Substitutions in a helical minibinder against a Rieske domain protein

The starting design was a helical minibinder of 73 residues, modelled with its second and third helices lying against a Rieske domain-containing protein.

Target sequence: MTWLDICALDDINLLGSRIVAGPKGDIAIFRTSDDEVFALDDRCPHKGGPLSQGLIYGKRVACPLHNWQIELESGEAVAPDVGCAHRHDVKVENGRVLLALKSMAACA

Starting binder sequence: SEPALLRRAREGSQAAVRRFLARGESSYALLRAMQPVKQALIDSARRAGLDLDEVMKEYVPIRAEAMAIHENN

In silico complex, binder last:
């Protein structure tokens, strides 16, 4: 597993996101209010809305197009909606955001 | 106060949509135009010591309301 050094945590606005170009499309890295990070494909499972432009609260992001709520930890849509955005492994280490680009079986 | 901040965010969100409609730009440009309203709300809520997650949760329907203006035009 290869970890890519993306940026400092503080380069991502609080309750904001950063887009990274991935091999299968853009990946959004989200920063929560308690400084956790999560990474999902930047594509809502509903109609492809840019999750990076969504509203973050708790560990969820609300898609800007139709307000589907997506759980940041799993990439799964909150009931009653069904679908998922692929999740990528991401971590903060020594103030740096590290992203692993690999095949995932994150969506159930 | 939280009600005043959310009222300001409502007004700013609707103004951004109406300016976007007047210019006829793409829907991606609309989402980008709304980000400063979101950022201003977050910054103001932080300065006021408010629960950021609760403020943002309450902003979700307000943003949806503004987006409905675009959908109806």
């Amino acid at each position: 597993m290869t970890w890519l050094d993306i940026c400092a945590l503080d380069d991502i606005n609080l309750l904001g996101s950063r887009i990274v170009a991935g091999p299968k499309g853009d990946i959004a890295i989200f920063r929560t209010s308690d400084d956790e990070v999560f990474a999902l494909d930047d594509r809502c499972p509903h109609k492809g809305g840019p999750l990076s432009q969504g509203l973050i609260y708790g560990k969820r992001v609300a898609c800007p197009l139709h307000n589907w709520q997506i759980e940041l930890e799993s990439g799964e849509a909150v009931a009653p909606d069904v679908g998922c955005a692929h999740r990528h492994d991401v971590k903060v280490e020594n103030g740096r955001v590290l992203l692993a680009l690999k095949s995932m079986a994150a969506c159930a | 106060s939280e009600p005043a901040l959310l009222r300001r965010a409502r007004e700013g969100s609707q103004a951004a949509v109406r300016r976007f409609l007047a210019r006829g730009e793409s829907s991606y440009a609309l989402l980008r135009a709304m980000q400063p309203v979101k950022q201003a709300l977050i910054d103001s809520a932080r300065r006021a010591g408010l629960d950021l997650d609760e403020v943002m949760k309450e902003y979700v329907p307000i943003r949806a309301e503004a987006m409905a203006i675009h959908e109806n035009n």

All structures and binding outcomes described here were computed, and none was measured. At the centre of the interface, binder residues K38, M56, Y59, V60 and R63 surrounded L55, on a strand of the target. On one side, binder L31 and Q35 met the target loops bearing P50, Q53 and P64. On the other, binder I42, R46 and L52 covered target L14 and L15, while binder D53 hydrogen bonded to target S33 and G58. Each mutant was made from, and compared with, the best design so far, called the parent sequence.

The substitution R63V, in helix 3, gave a better predicted binder. Arginine had touched target L55 and hydrogen bonded to the backbone of target Q53, and valine kept only the L55 contact. Elsewhere, binder K38 gained a hydrogen bond to the backbone of target G54 and binder L31 reached target L65, although binder D53 lost contact with target Y57. A compact nonpolar residue may have suited the leucine while letting its neighbours settle. This mutant became the parent sequence.

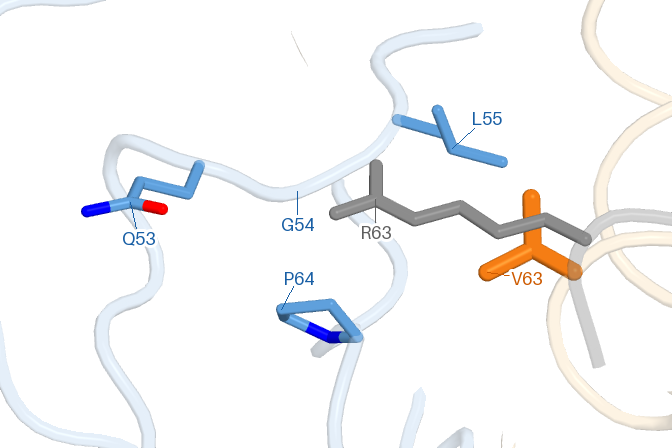
R63V is shown with target Q53, G54, L55 and P64, with the old side chain in gray, the new one in orange and target residues in blue. Only one of the repeated predictions is pictured each time, with dashes for its possible hydrogen bonds; the text counts only contacts that most of the models share.

V63H left predicted binding about the same. Histidine preserved the contact with target L55 and extended to target P64, but the extra reach brought no evident benefit. Valine was retained.

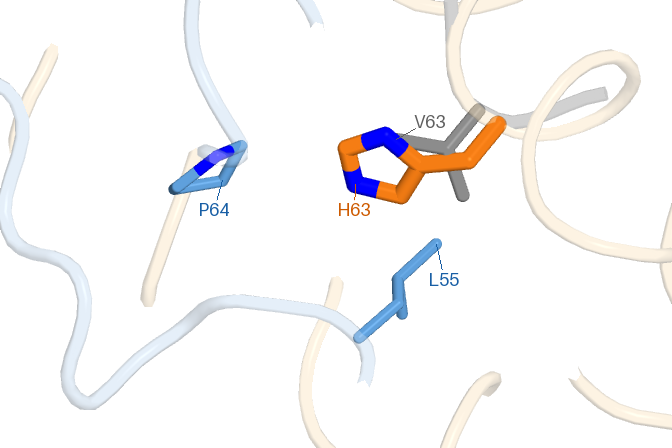
V63H is shown beside target L55 and P64.

The mutant A64I, one residue further along helix 3, ranked lower than the parent sequence. Alanine had rested against target N67. Isoleucine touched target P64 as well, and binder D53 regained its contact with target Y57. A poorer result despite added contacts suggested that the larger side chain fitted awkwardly.

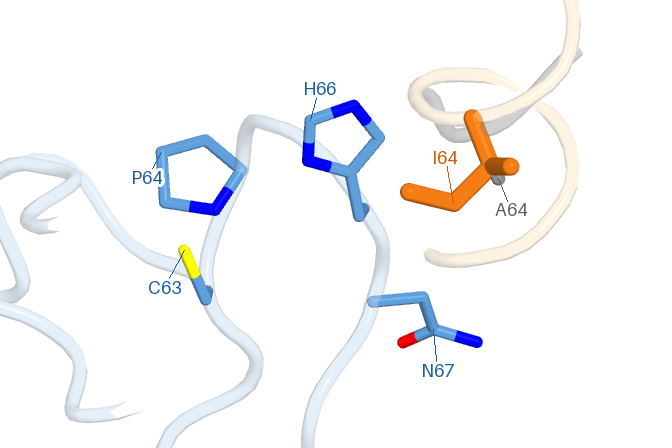
A64I is shown with target C63, P64, H66 and N67.

In helix 2, the predicted effect of L31F was neutral. Leucine lay on a nonpolar patch formed by target P50, P64 and L65. Phenylalanine covered the same patch and also touched target Q53, to which binder Q35 gained a hydrogen bond. The site apparently had room for an aromatic ring without rewarding it.

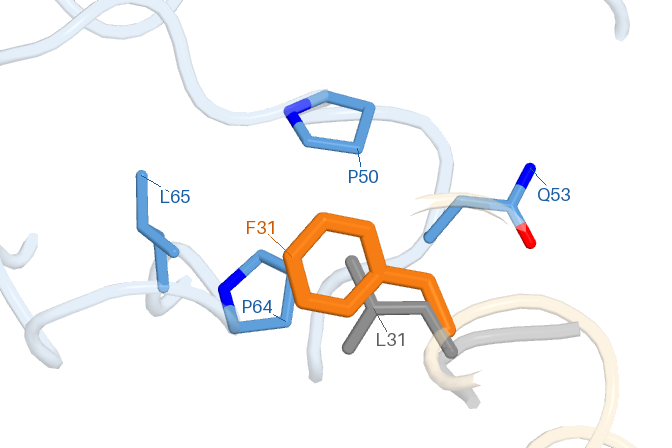
L31F is shown among target P50, Q53, P64 and L65.

A64S ranked level with the parent sequence. Serine met target N67 just as alanine had, and its hydroxyl formed no new hydrogen bond to the target. Set beside the isoleucine mutant, this suggested that small size mattered more here than nonpolar character.

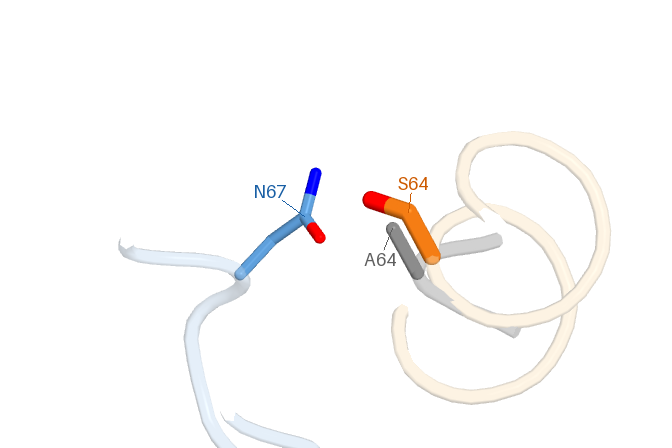
A64S is shown next to target N67.

Y59W, in helix 3, was disfavored by the calculation. Tryptophan still lay against target L55, as tyrosine had, and binder M56 gained a contact with target L15. In helix 2, however, L31 lost target P50 and L65, and Q35 no longer rested against target Q53. The larger ring may have shifted the way the binder sat, showing how a substitution can keep its own contact yet disturb others.

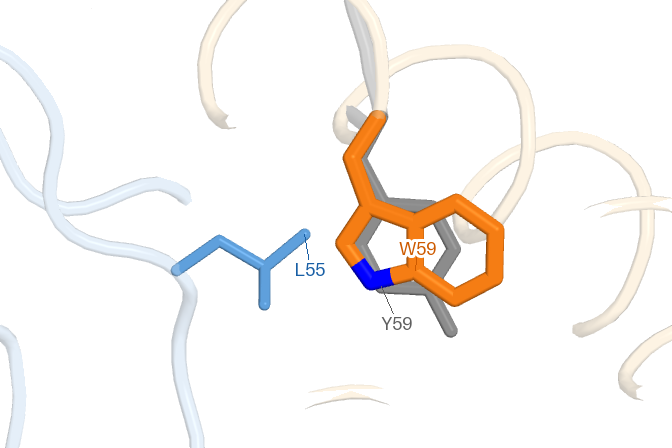
Y59W is shown with target L55.

Reversing a charge in helix 2 with R46D made little difference to predicted binding. Arginine had leaned on target L14, whereas the shorter aspartate only grazed it. Neither that packing nor the positive charge appeared to be important.

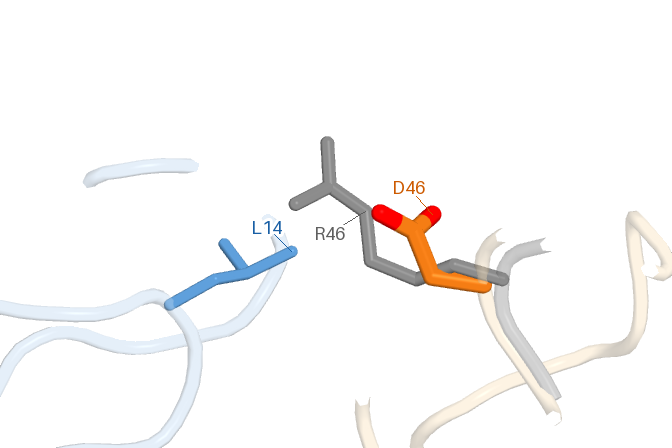
R46D is shown near target L14.

L31M was neither favored nor disfavored. Methionine reproduced the contacts of leucine with target P50, P64 and L65, as might be expected of a flexible nonpolar side chain of similar volume.

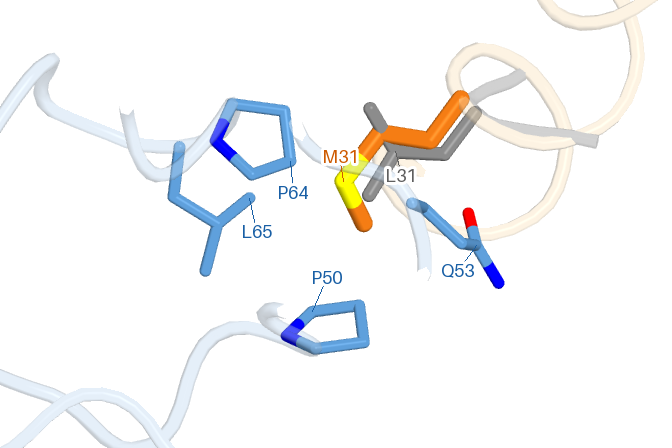
L31M is shown with target P50, Q53, P64 and L65.

At the adjacent binder position, R32H had no appreciable predicted effect. Both arginine and histidine hydrogen bonded to target Q53 through their own backbone, which probably explained why the side chain could be exchanged without cost.

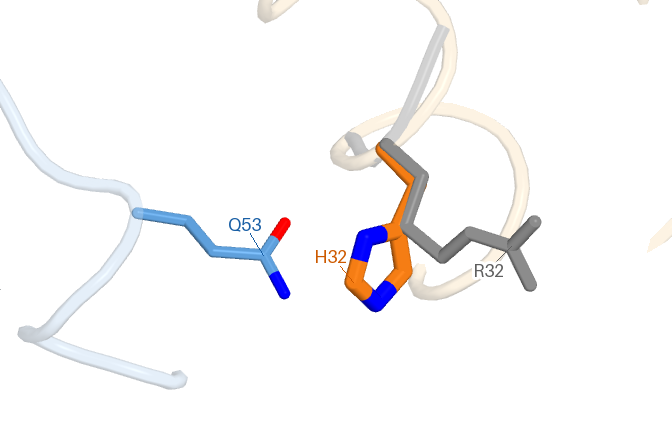
R32H is shown beside target Q53.

Predicted binding was weaker with V60F, in helix 3. Valine had nestled among L55, Y57 and A62 on the target strands. Phenylalanine kept L55 and A62 but exchanged Y57 for target N67, while binder D53 and M56 picked up contacts with Y57. The ring was probably too large for the space that valine filled, and the rearranged contacts did not compensate.

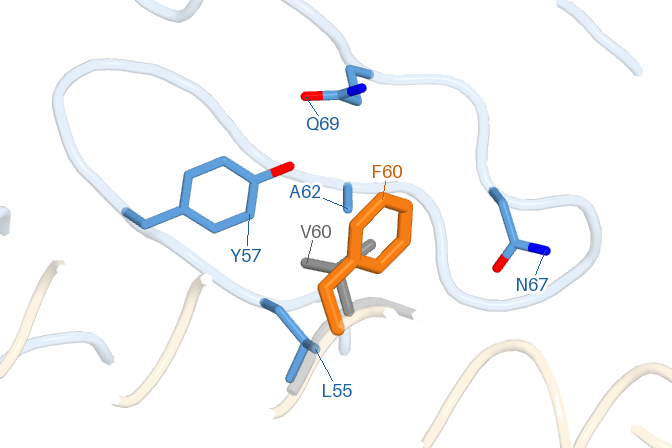
V60F is shown with target L55, Y57, A62, N67 and Q69.

The A64V mutant was a poorer predicted binder. Valine kept the contact of alanine with target N67, and binder D53 again touched target Y57, so no lost contact accounted for the result. With serine tolerated and both valine and isoleucine disfavored, the likely difficulty was bulk or branching close to the backbone, which can crowd an interface and is also less suited to a helix.

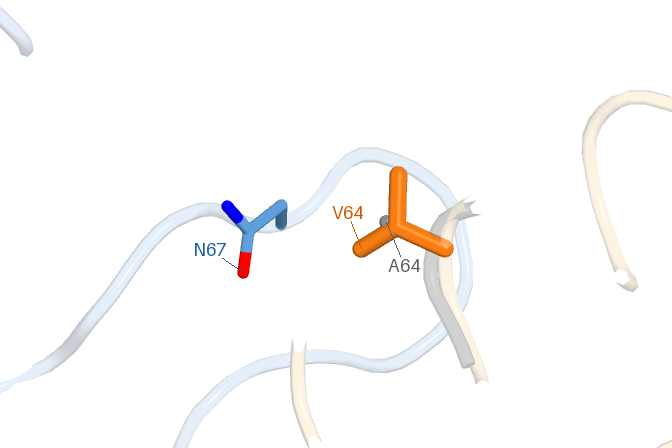
A64V is shown next to target N67.

The predicted effect of D53R, in helix 3, was negative. Aspartate had hydrogen bonded to target S33 and to the backbone of target G58. Arginine lost those bonds and merely lay against G58, although binder M56 gained a contact with target L15. A carboxylate can accept hydrogen bonds from hydroxyl and backbone amide groups, a role that arginine, a donor, presumably could not fill.

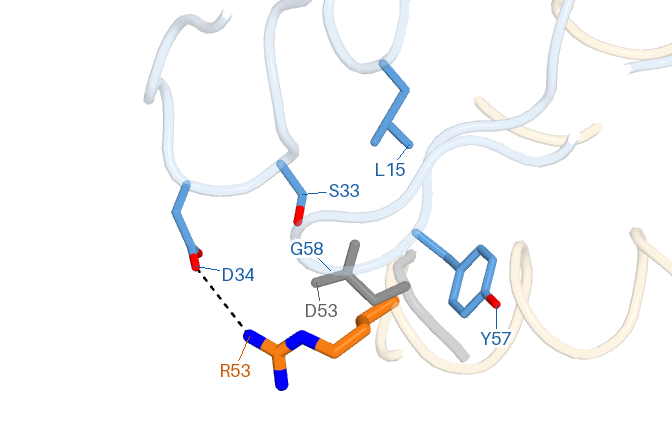
D53R is shown with target L15, S33, D34, Y57 and G58.

D53T also ranked lower. Threonine touched target Y57 and binder M56 again reached target L15, but the hydrogen bonds to target S33 and G58 were gone. Since a small neutral residue shared this loss with a large positive one, the missing bonds were a likelier cause than size or positive charge alone.

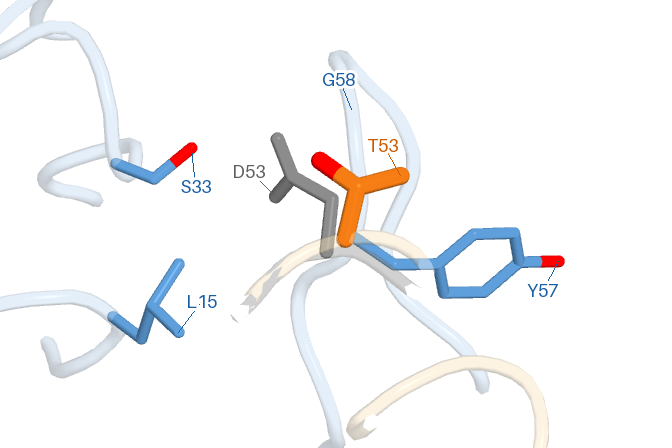
D53T is shown with target L15, S33, Y57 and G58.

Near the end of helix 3, E71T left the ranking essentially unchanged. In the parent sequence, glutamate hydrogen bonded to target H66, whereas threonine made no lasting contact with the target. Binder Y28 meanwhile gained a hydrogen bond to the backbone of target G48. Either the glutamate bond contributed little or the new bond offset its loss.

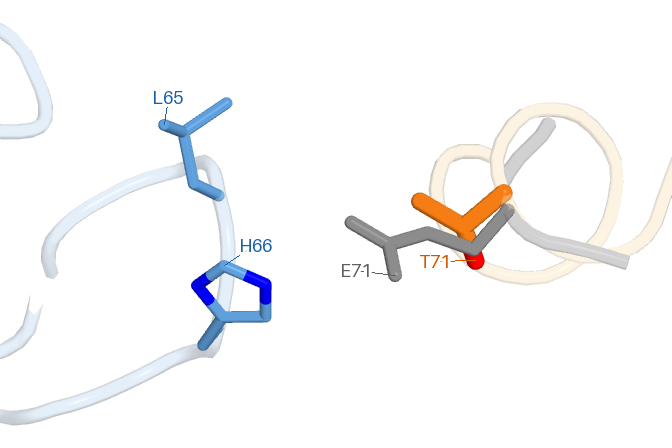
E71T is shown near target L65 and H66.

Predicted binding was likewise about the same for E71N. Asparagine replaced the bond to target H66 with one to the backbone of target L65. Together, the mutants at this position indicated that the bond to H66 was dispensable. The parent sequence still carried only R63V.

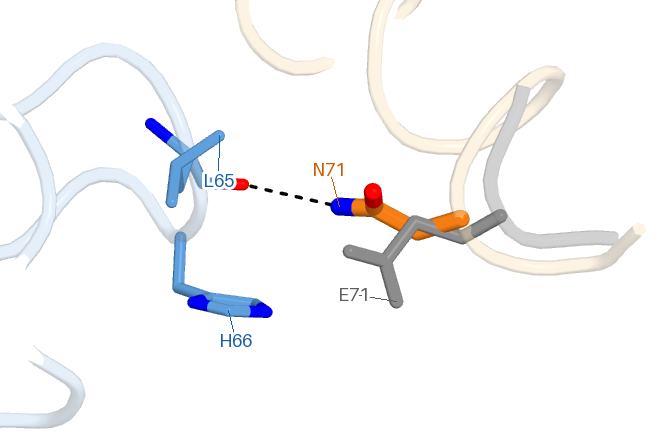
E71N is shown with target L65 and H66.

L31I was favored by the calculation. Isoleucine retained the contacts of leucine with target P50, P64 and L65 and added target Q53, while binder K38 gained a hydrogen bond to the Q53 backbone. Phenylalanine had touched the same residues without benefit, so reaching Q53 was not a sufficient explanation. The branched shape of isoleucine may have seated helix 2 more snugly. The substitution joined R63V in the parent sequence.

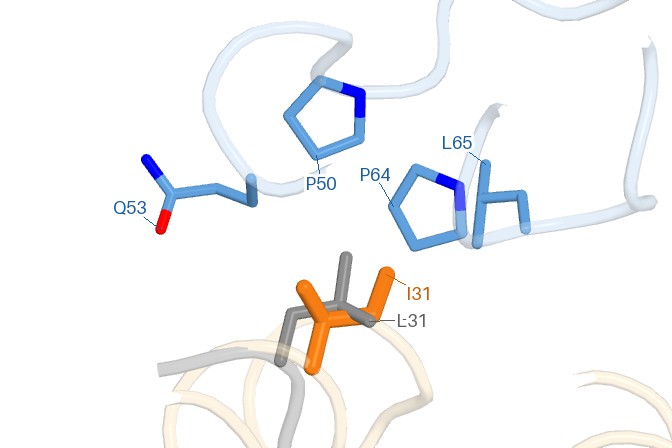
L31I is shown among target P50, Q53, P64 and L65.

With F20A, in helix 1, predicted binding was far stronger. Neither phenylalanine nor alanine made a persistent contact with the target, so the contacts did not explain the gain. Removing the ring may have altered how the binder's helices packed together, but this remained conjecture. The substitution was carried forward.

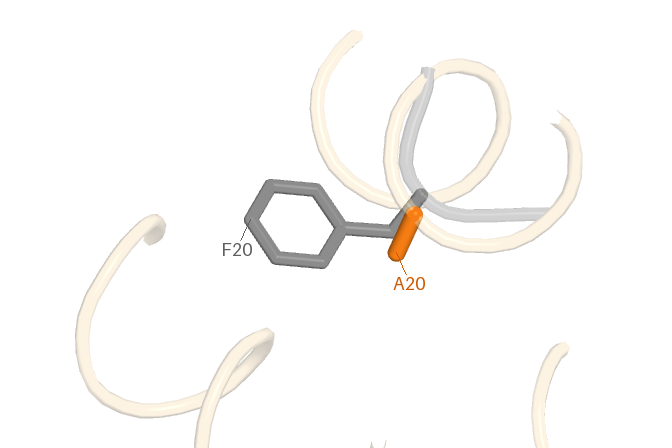
F20A is shown with no target residue near enough to be drawn.

The best design overall was R63V+L31I+F20A. It ranked far higher than the starting design, and its interface was predicted with confidence.

Final binder sequence: SEPALLRRAREGSQAAVRRALARGESSYALIRAMQPVKQALIDSARRAGLDLDEVMKEYVPIVAEAMAIHENN

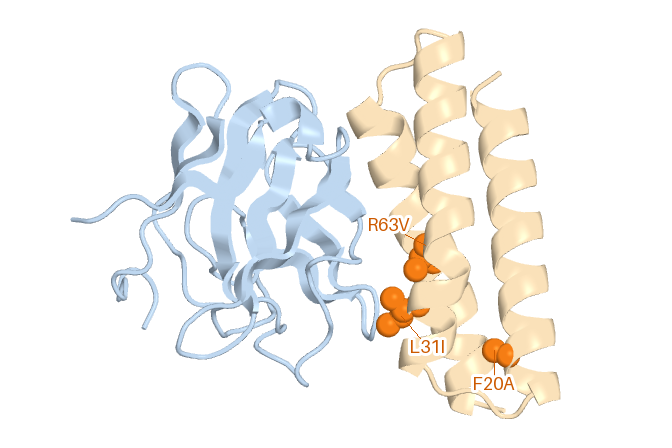
The whole final complex is shown with the target in pale blue, the binder in pale orange and the side chains changed by R63V+L31I+F20A as orange spheres.

Against this target, the predictions favored a largely nonpolar cluster around target L55, supplied by binder M56, Y59, V60 and V63. Valine or histidine was preferred to arginine at binder position 63. The target patch of P50, P64 and L65 accepted every nonpolar side chain tried at binder position 31, with isoleucine ranking highest. Among the polar contacts, the clearest preference was for aspartate at binder position 53, bonded to target S33 and G58. Binder Q35 and K38 bonded to the target backbone at Q53 and G54, and binder L52 covered target L14 and L15, although these positions were not varied.

The calculations tolerated the changes tried at binder positions 32, 46 and 71, and strongly favored alanine over phenylalanine at position 20, outside the contact surface. They argued for keeping position 64 as small as alanine or serine, and for avoiding valine or isoleucine there, tryptophan at 59, phenylalanine at 60, and replacements that sacrificed the hydrogen bonds of binder D53.